Nanobody designs against a DUF3658 domain-containing protein

The nanobody covers one face of a helix, and the loops around it, on a DUF3658 domain-containing protein from Pseudomonadota. This surface is largely nonpolar in the middle, with charged side chains around the rim. All structures and binding effects described here are computed and would need confirming by experiment.

Target sequence: MSSTDALDNFILDAVDSSWQKVAMVVAKAITDQGLEFPKSEDDAEFVASRIRLLVQAGHLEAAGDVSNWRFSEIRRAAISAGAA

Starting nanobody: QVQLQESGGGLVQAGGSLRLSCAASGSISGFNVFGWYRQAPGKQRELVAAIDSDGDTAYANSVKGRFTISRDNAANTVYLQMNSLKPEDTAVYYCNVVNFSRYGRTRSYWGQGTQVTVSS

Predicted complex (target, then binder):
């Protein structure tokens, strides 16, 4: 399993159908003992970039501006399996 | 620089209660998340509870309904009230803070840990 796959799975497991702050999810990820992060990038920004990709892929919904992740919220997409 | 000091650990019988404190010294500016983590012998460190600057909380499923995290922003102190303790709660408990600096890198700081031992 790649390090990005592990992080994506961590994010999806940490997020349920309730709105939660992106910053809380980022904090959990960067303090997790089992995740590895690229040296060339700030850990928090790397996690935020994966969250943006999971929103783009339809696995998460976002409220607020996900590019300004310190002020946005996410939840599991209610229709990720059915809406297409 | 932020320094974290845990206190309140000890030996308690199953069903008992303990209250952990984590006092932060140094400068914490911006949005931040405090967390309690625990590590039992032979296991990986796991999140127990987290609380952000706005008071929003998260809990591990194994402690929901028994543990409560709270914070006193004026005192820069975070608490973990642990009720209905079980032997499987035995671990070293660590305080952590993640500070989301507006102009710098996000920083994470850890305390040295406090032992909680729950006897049957």
């Amino acid at each position: 399993m790649s390090s990005t796959d592990a992080l994506d799975n961590f994010i999806l497991d940490a997020v349920d159908s309730s709105w939660q702050k992106v910053a809380m999810v980022v904090a959990k990820a960067i303090t997790d003992q089992g995740l590895e992060f690229p040296k060339s990038e700030d850990d928090a920004e790397f996690v935020a970039s994966r969250i943006r990709l999971l929103v783009q892929a339809g696995h998460l919904e976002a409220a607020g501006d996900v590019s300004n992740w310190r002020f946005s919220e996410i939840r599991r997409a209610a229709i990720s399996a059915g809406a297409a | 620089q932020v320094q974290l000091q845990e206190s309140g650990g000890g030996l308690v019988q199953a069903g008992g209660s303990l209250r952990l404190s984590c006092a932060a010294s140094g400068s914490i500016s911006g949005f931040n998340v405090f967390g309690w983590y625990r590590q039992a012998p032979g296991k990986q460190r796991e999140l127990v509870a987290a609380i952000d600057s706005d008071g929003d909380t998260a809990y591990a499923n194994s402690v929901k309904g028994r543990f409560t995290i709270s914070r006193d922003n004026a005192a820069n102190t975070v608490y973990l009230q642990m009720n209905s303790l079980k032997p499987e709660d035995t671990a070293v408990y660590y305080c952590n803070v993640v500070n989301f600096s507006r102009y710098g890198r996000t920083r994470s700081y850890w305390g040295q840990g406090t032992q909680v031992t729950v006897s049957s």

Residues are numbered sequentially along each chain, not by an antibody scheme. At the start, binder F31, V33, A50, V98 and F100 cover the nonpolar patch around target A23, M24 and A27. In CDR2, D52, D54 and D56 form salt bridges with target K21. The framework takes part too, with Y37 and W110 on target T31, L47 on target K28 and R45 on target Q33.

The first design makes the swap N96D at the base of CDR3, and computed binding goes down sharply. Both side chains only graze target T31, so the contacts do not explain the drop. One possibility is that a charge is costly in this sheltered spot. The starting nanobody remains the running best.

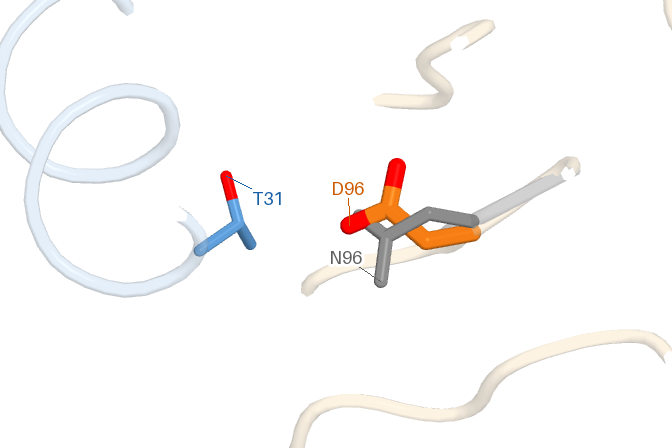
N96D beside target T31, with the old side chain in gray, the new one in orange and the target in blue. Here and below, any dashes link polar atoms that lie close in one sampled model; a bond that most other predictions lack is treated as absent in the text.

A58S, in CDR2, is predicted to improve binding. The alanine hardly reaches target K28, whereas the serine forms a hydrogen bond with it. A hydroxyl probably suits this edge of the patch because it gives the lysine a polar partner while adding little bulk. This design becomes the running best.

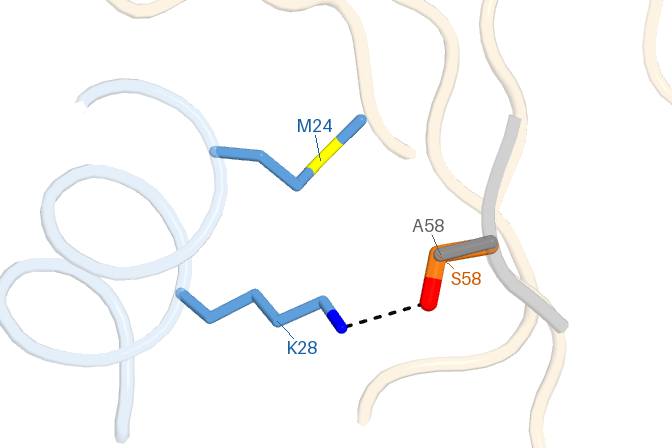
A58S with target M24 and K28.

With S101P+R102M in CDR3, computed binding holds steady. Proline keeps the serine's backbone hydrogen bond to target R70, and methionine gives up only the arginine's glancing contact with target F71. Little changes at the interface, and the pair is not kept.

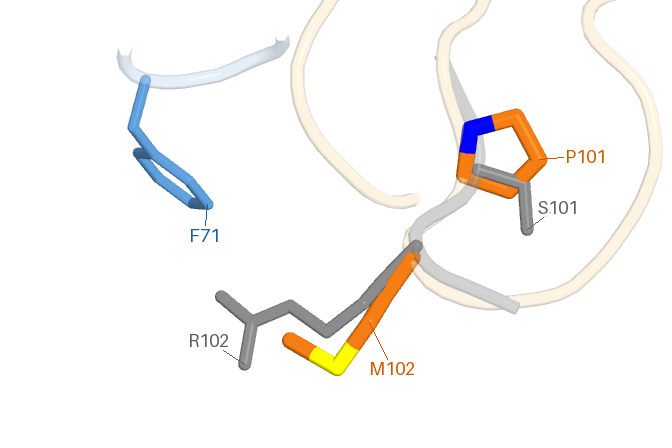
S101P+R102M with target F71.

The CDR2 swap S53R leaves predicted binding about where it was. Neither serine nor the much longer arginine makes lasting contact with the target, so the added charge appears to have no partner. Serine stays.

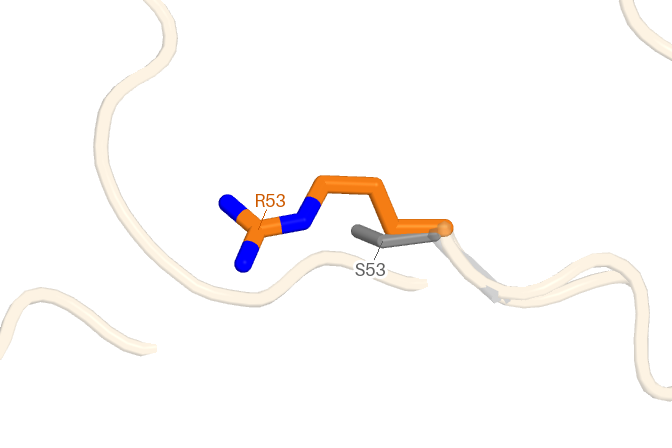
S53R, with no target residue near enough to draw.

S108Y, in CDR3, is predicted to impair binding. Where serine just brushes target T31, tyrosine rests against target I30 and hydrogen bonds to target D43. Binder T106 also gains a backbone hydrogen bond to target D42. These added contacts do not account for the loss, though fitting the large ring may carry a cost of its own. The swap is dropped.

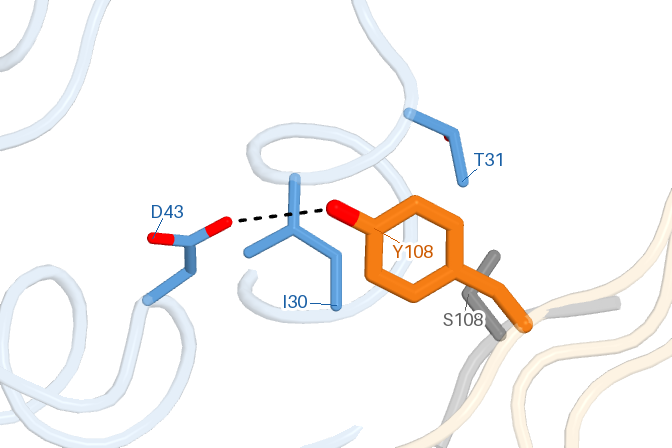
S108Y with target I30, T31 and D43.

R107K+S108I makes no appreciable difference to computed binding. Binder position 107 has no steady hold on the target with either side chain. Isoleucine lies against target I30 and T31, and binder R45 gains a hydrogen bond to the backbone of target T31. Extra packing from position 108 again brings no evident benefit, and the running best still carries only A58S.

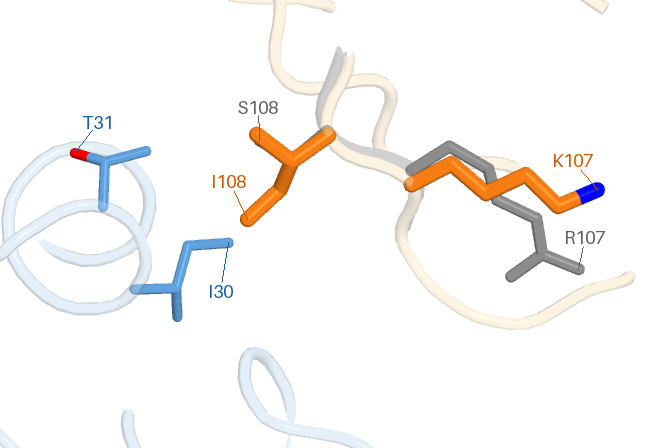
R107K+S108I with target I30 and T31.

In CDR1, F31I+V33I also leaves computed binding level. Binder residue 31 moves from target K21 and A23 to target R70 and F71, while I33 adds target A23 to the valine's contacts with M24 and A27. Elsewhere, binder F100 reaches target A44 and binder T106 makes a backbone hydrogen bond to target D42. One nonpolar arrangement seems to replace another of similar worth, and neither swap is retained.

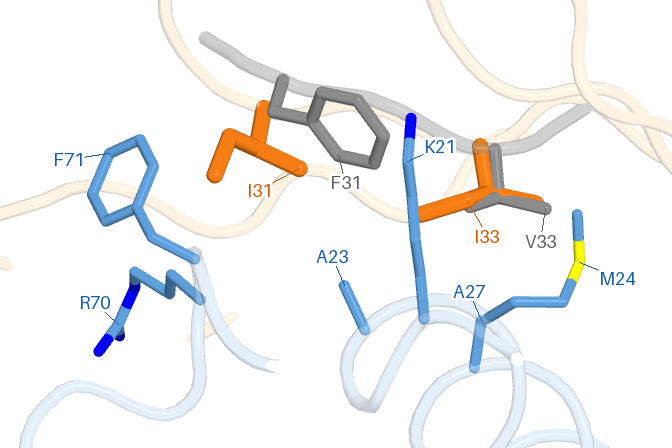
F31I+V33I with target K21, A23, M24, A27, R70 and F71.

Predicted binding is essentially unchanged by D54E+R105K. Glutamate preserves the salt bridge to target K21, and lysine, like the arginine before it, only skims target D42. Each swap conserves its charge, which may matter more than exact length at the rim. The running best stands.

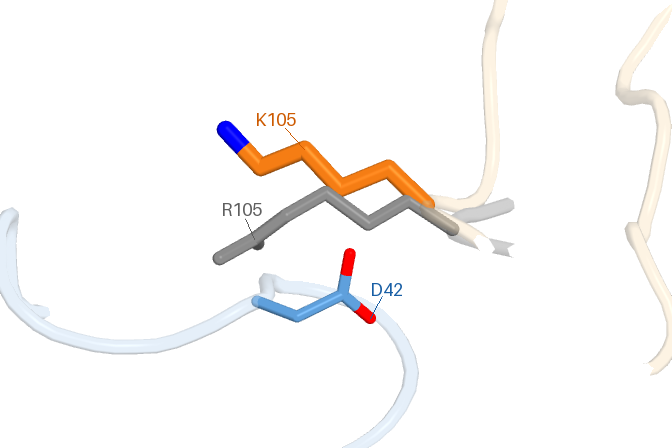
R105K with target D42.

V33A sends computed binding steeply down. Valine sits against target M24 and A27 in the middle of the helix face, and alanine makes no stable contact at all. The likely cause is a gap in the nonpolar core where the valine's methyl groups were. V33 stays.

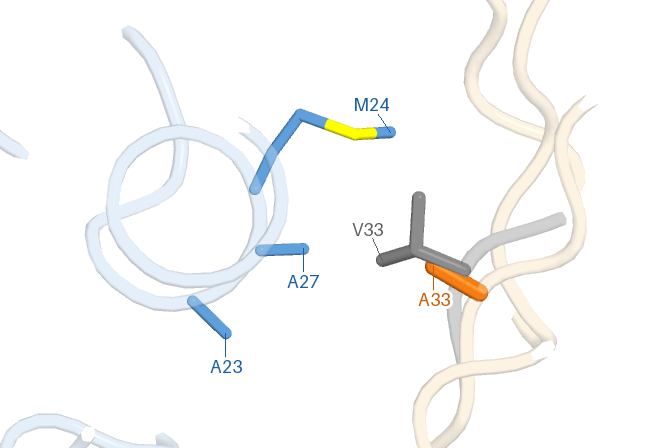
V33A with target A23, M24 and A27.

The CDR3 pair F100L+R102L has a neutral effect on predicted binding. Phenylalanine spans target A23, V26, A27, W69 and R70, while leucine packs against only A23 and W69 and forms a backbone hydrogen bond to R70. Binder residue 102 trades a faint touch on target F71 for packing against target R70, and binder T106 gains backbone and side-chain hydrogen bonds to target D42. Gains and losses may cancel, and the pair is set aside.

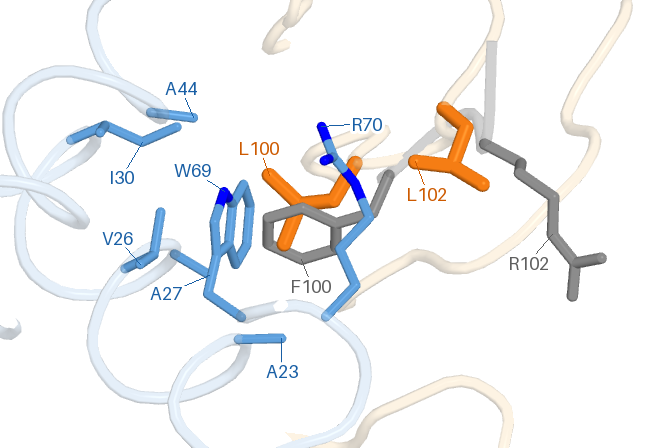
F100L+R102L with target A23, V26, A27, W69 and R70 among the residues drawn.

Computed binding neither rises nor falls much with V33Y+A50L. Tyrosine covers target A23 and M24 in place of M24 and A27, and leucine extends the alanine's contact with target M24 to target K28. Meanwhile binder F31 loses target A23 and binder F100 loses target V26. The larger side chains seem to gain ground at their neighbours' expense, and they are not carried forward.

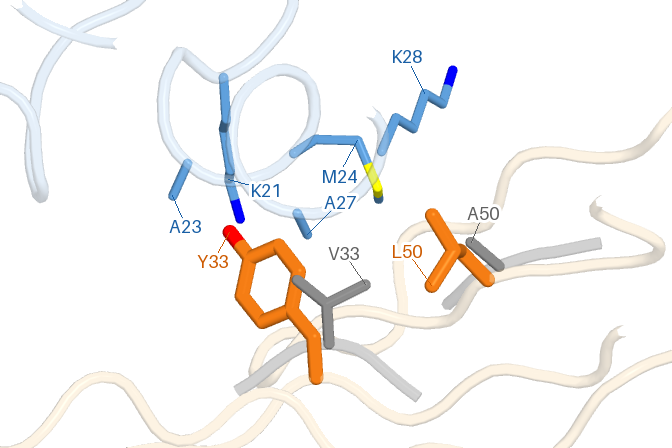
V33Y+A50L with target K21, A23, M24, A27 and K28.

I51R, in CDR2, is predicted to leave binding much the same. Either residue makes only marginal contact with target M24. Binder R45 gains a hydrogen bond to the backbone of target T31 and binder D54 settles against target K21, but with no net benefit the isoleucine remains.

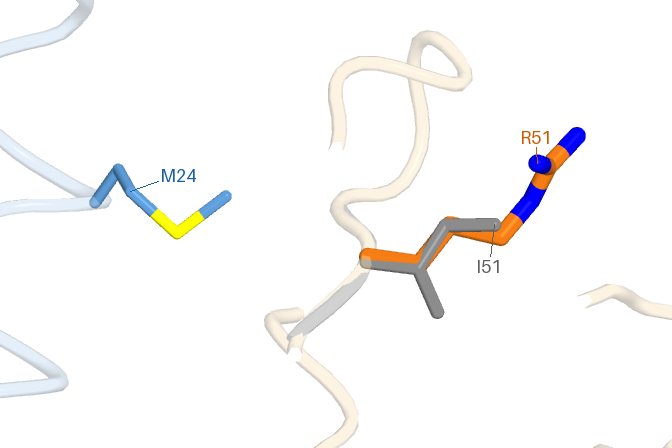
I51R with target M24.

A50Y is predicted to impair binding severely. Tyrosine keeps the alanine's contact with target M24, adds packing against target K28 and hydrogen bonds to target T31, but binder L47 loses its own contact with that lysine. Since leucine is tolerated here alongside V33Y, the position seems to have some room, though probably too little for a rigid aromatic ring. Alanine is kept.

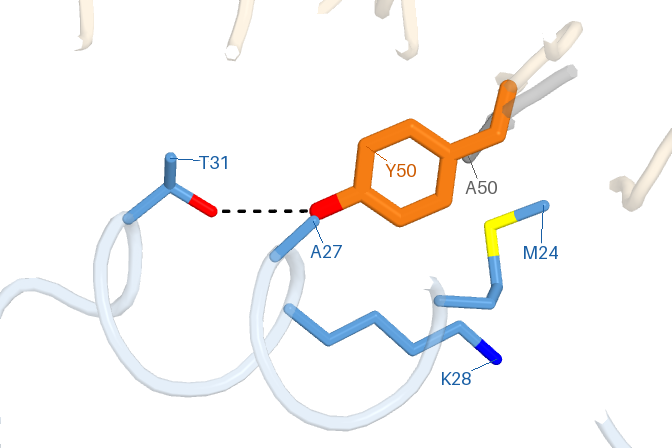
A50Y with target M24, A27, K28 and T31.

With F100L+G104E, computed binding goes up. Of the phenylalanine's broad packing, leucine retains only target A23, and it adds a backbone hydrogen bond to target R70. Glutamate has no steady target contact, where glycine grazed R70. Binder R102 now lies against target R70 and binder T106 forms backbone and side-chain hydrogen bonds to target D42, although binder V33 loses target M24. CDR3 appears to settle differently against the target's loops, but this design alone cannot say which swap is responsible. Both join A58S in the running best.

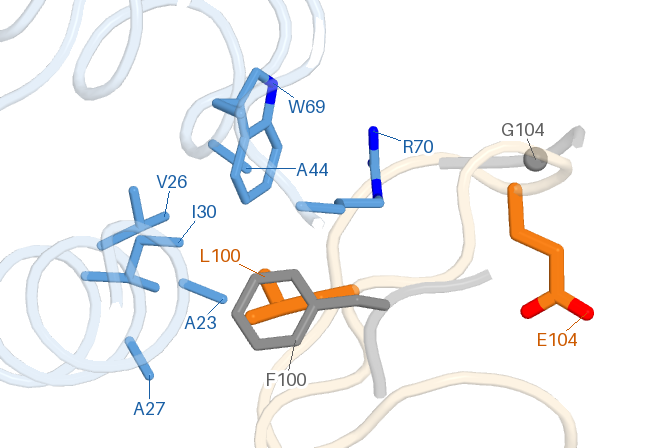
F100L+G104E with target A23, V26, A27, I30, A44, W69 and R70.

L100F restores the phenylalanine while keeping E104, and computed binding goes down. The ring regains target V26, A27 and W69, and binder V33 recovers target M24. The backbone hydrogen bond to target R70 passes to binder S101, and binder R105 bonds to the backbone of target E41. However, binder T106 loses its side-chain hydrogen bond to target D42.

This reversal shows that leucine contributes to the predicted gain when E104 is present, perhaps by letting the loop make that bond. The same bond appears in the neutral F100L+R102L design, so the benefit seems to depend on binder positions 102 or 104 as well. L100 stays.

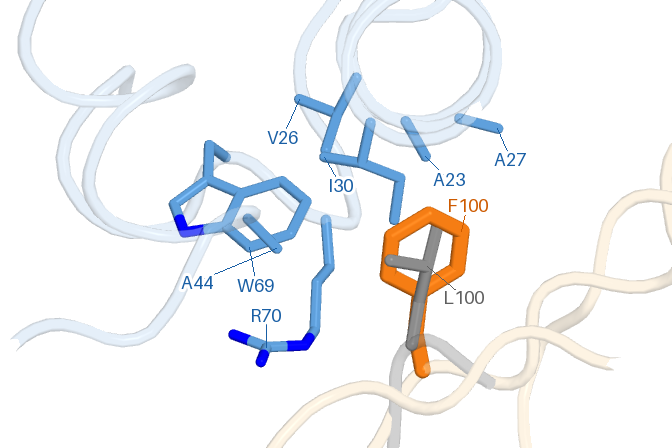
L100F with target A23, V26, A27, I30, A44, W69 and R70.

S101P, this time alone, is predicted to impair binding. Proline turns the serine's slight contact with target R70 into a backbone hydrogen bond, and binder D52 picks up target M24, but binder R102 no longer rests on R70. Proline may restrict the loop in a way that costs this packing. That would fit the neutral result of S101P+R102M, made when there was no such packing to lose. The swap is not kept.

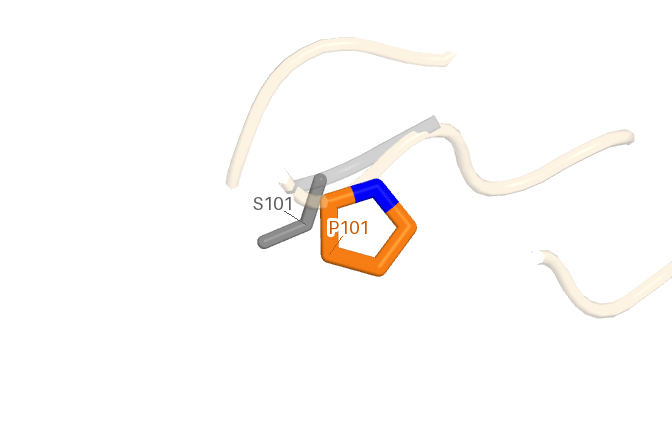
S101P, with no target residue drawn.

The best design overall is A58S+F100L+G104E. Its computed binding is far better than that of the starting nanobody, and its interface is predicted with confidence.

Final nanobody: QVQLQESGGGLVQAGGSLRLSCAASGSISGFNVFGWYRQAPGKQRELVAAIDSDGDTSYANSVKGRFTISRDNAANTVYLQMNSLKPEDTAVYYCNVVNLSRYERTRSYWGQGTQVTVSS

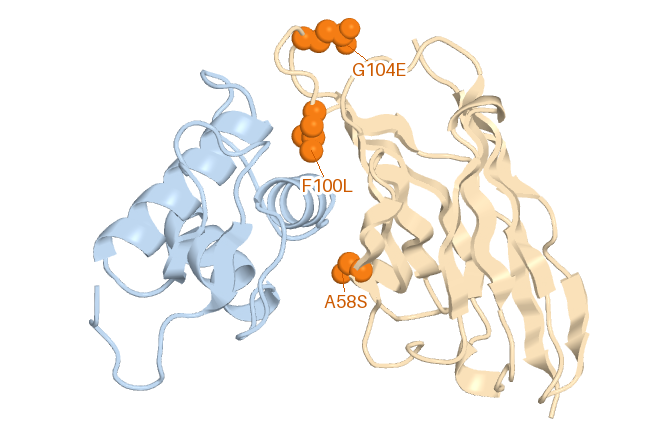
The final complex, with the target in pale blue, the binder in pale orange and the side chains of A58S+F100L+G104E as orange spheres.

The predictions favor a binder that meets the target helix with closely fitting nonpolar side chains. Binder position 33 needs at least the bulk of valine, position 50 does well with alanine against target M24, and position 100 prefers leucine to phenylalanine in the company of R102 and E104. Binder Y37, R45, L47, V98 and W110 also carry the modelled interface, though no swap tests them.

Around that core, the predictions favor polar partners: acidic side chains at binder 52, 54 and 56 for target K21, serine at 58 for target K28, and a CDR3 that brings T106 to target D42 and R102 to target R70. They argue against aspartate at binder 96, alanine at 33, tyrosine at 50 or 108, and proline at 101 in the final loop. Added contacts alone are a poor guide on this surface, where larger side chains often touch more of the target without raising computed binding.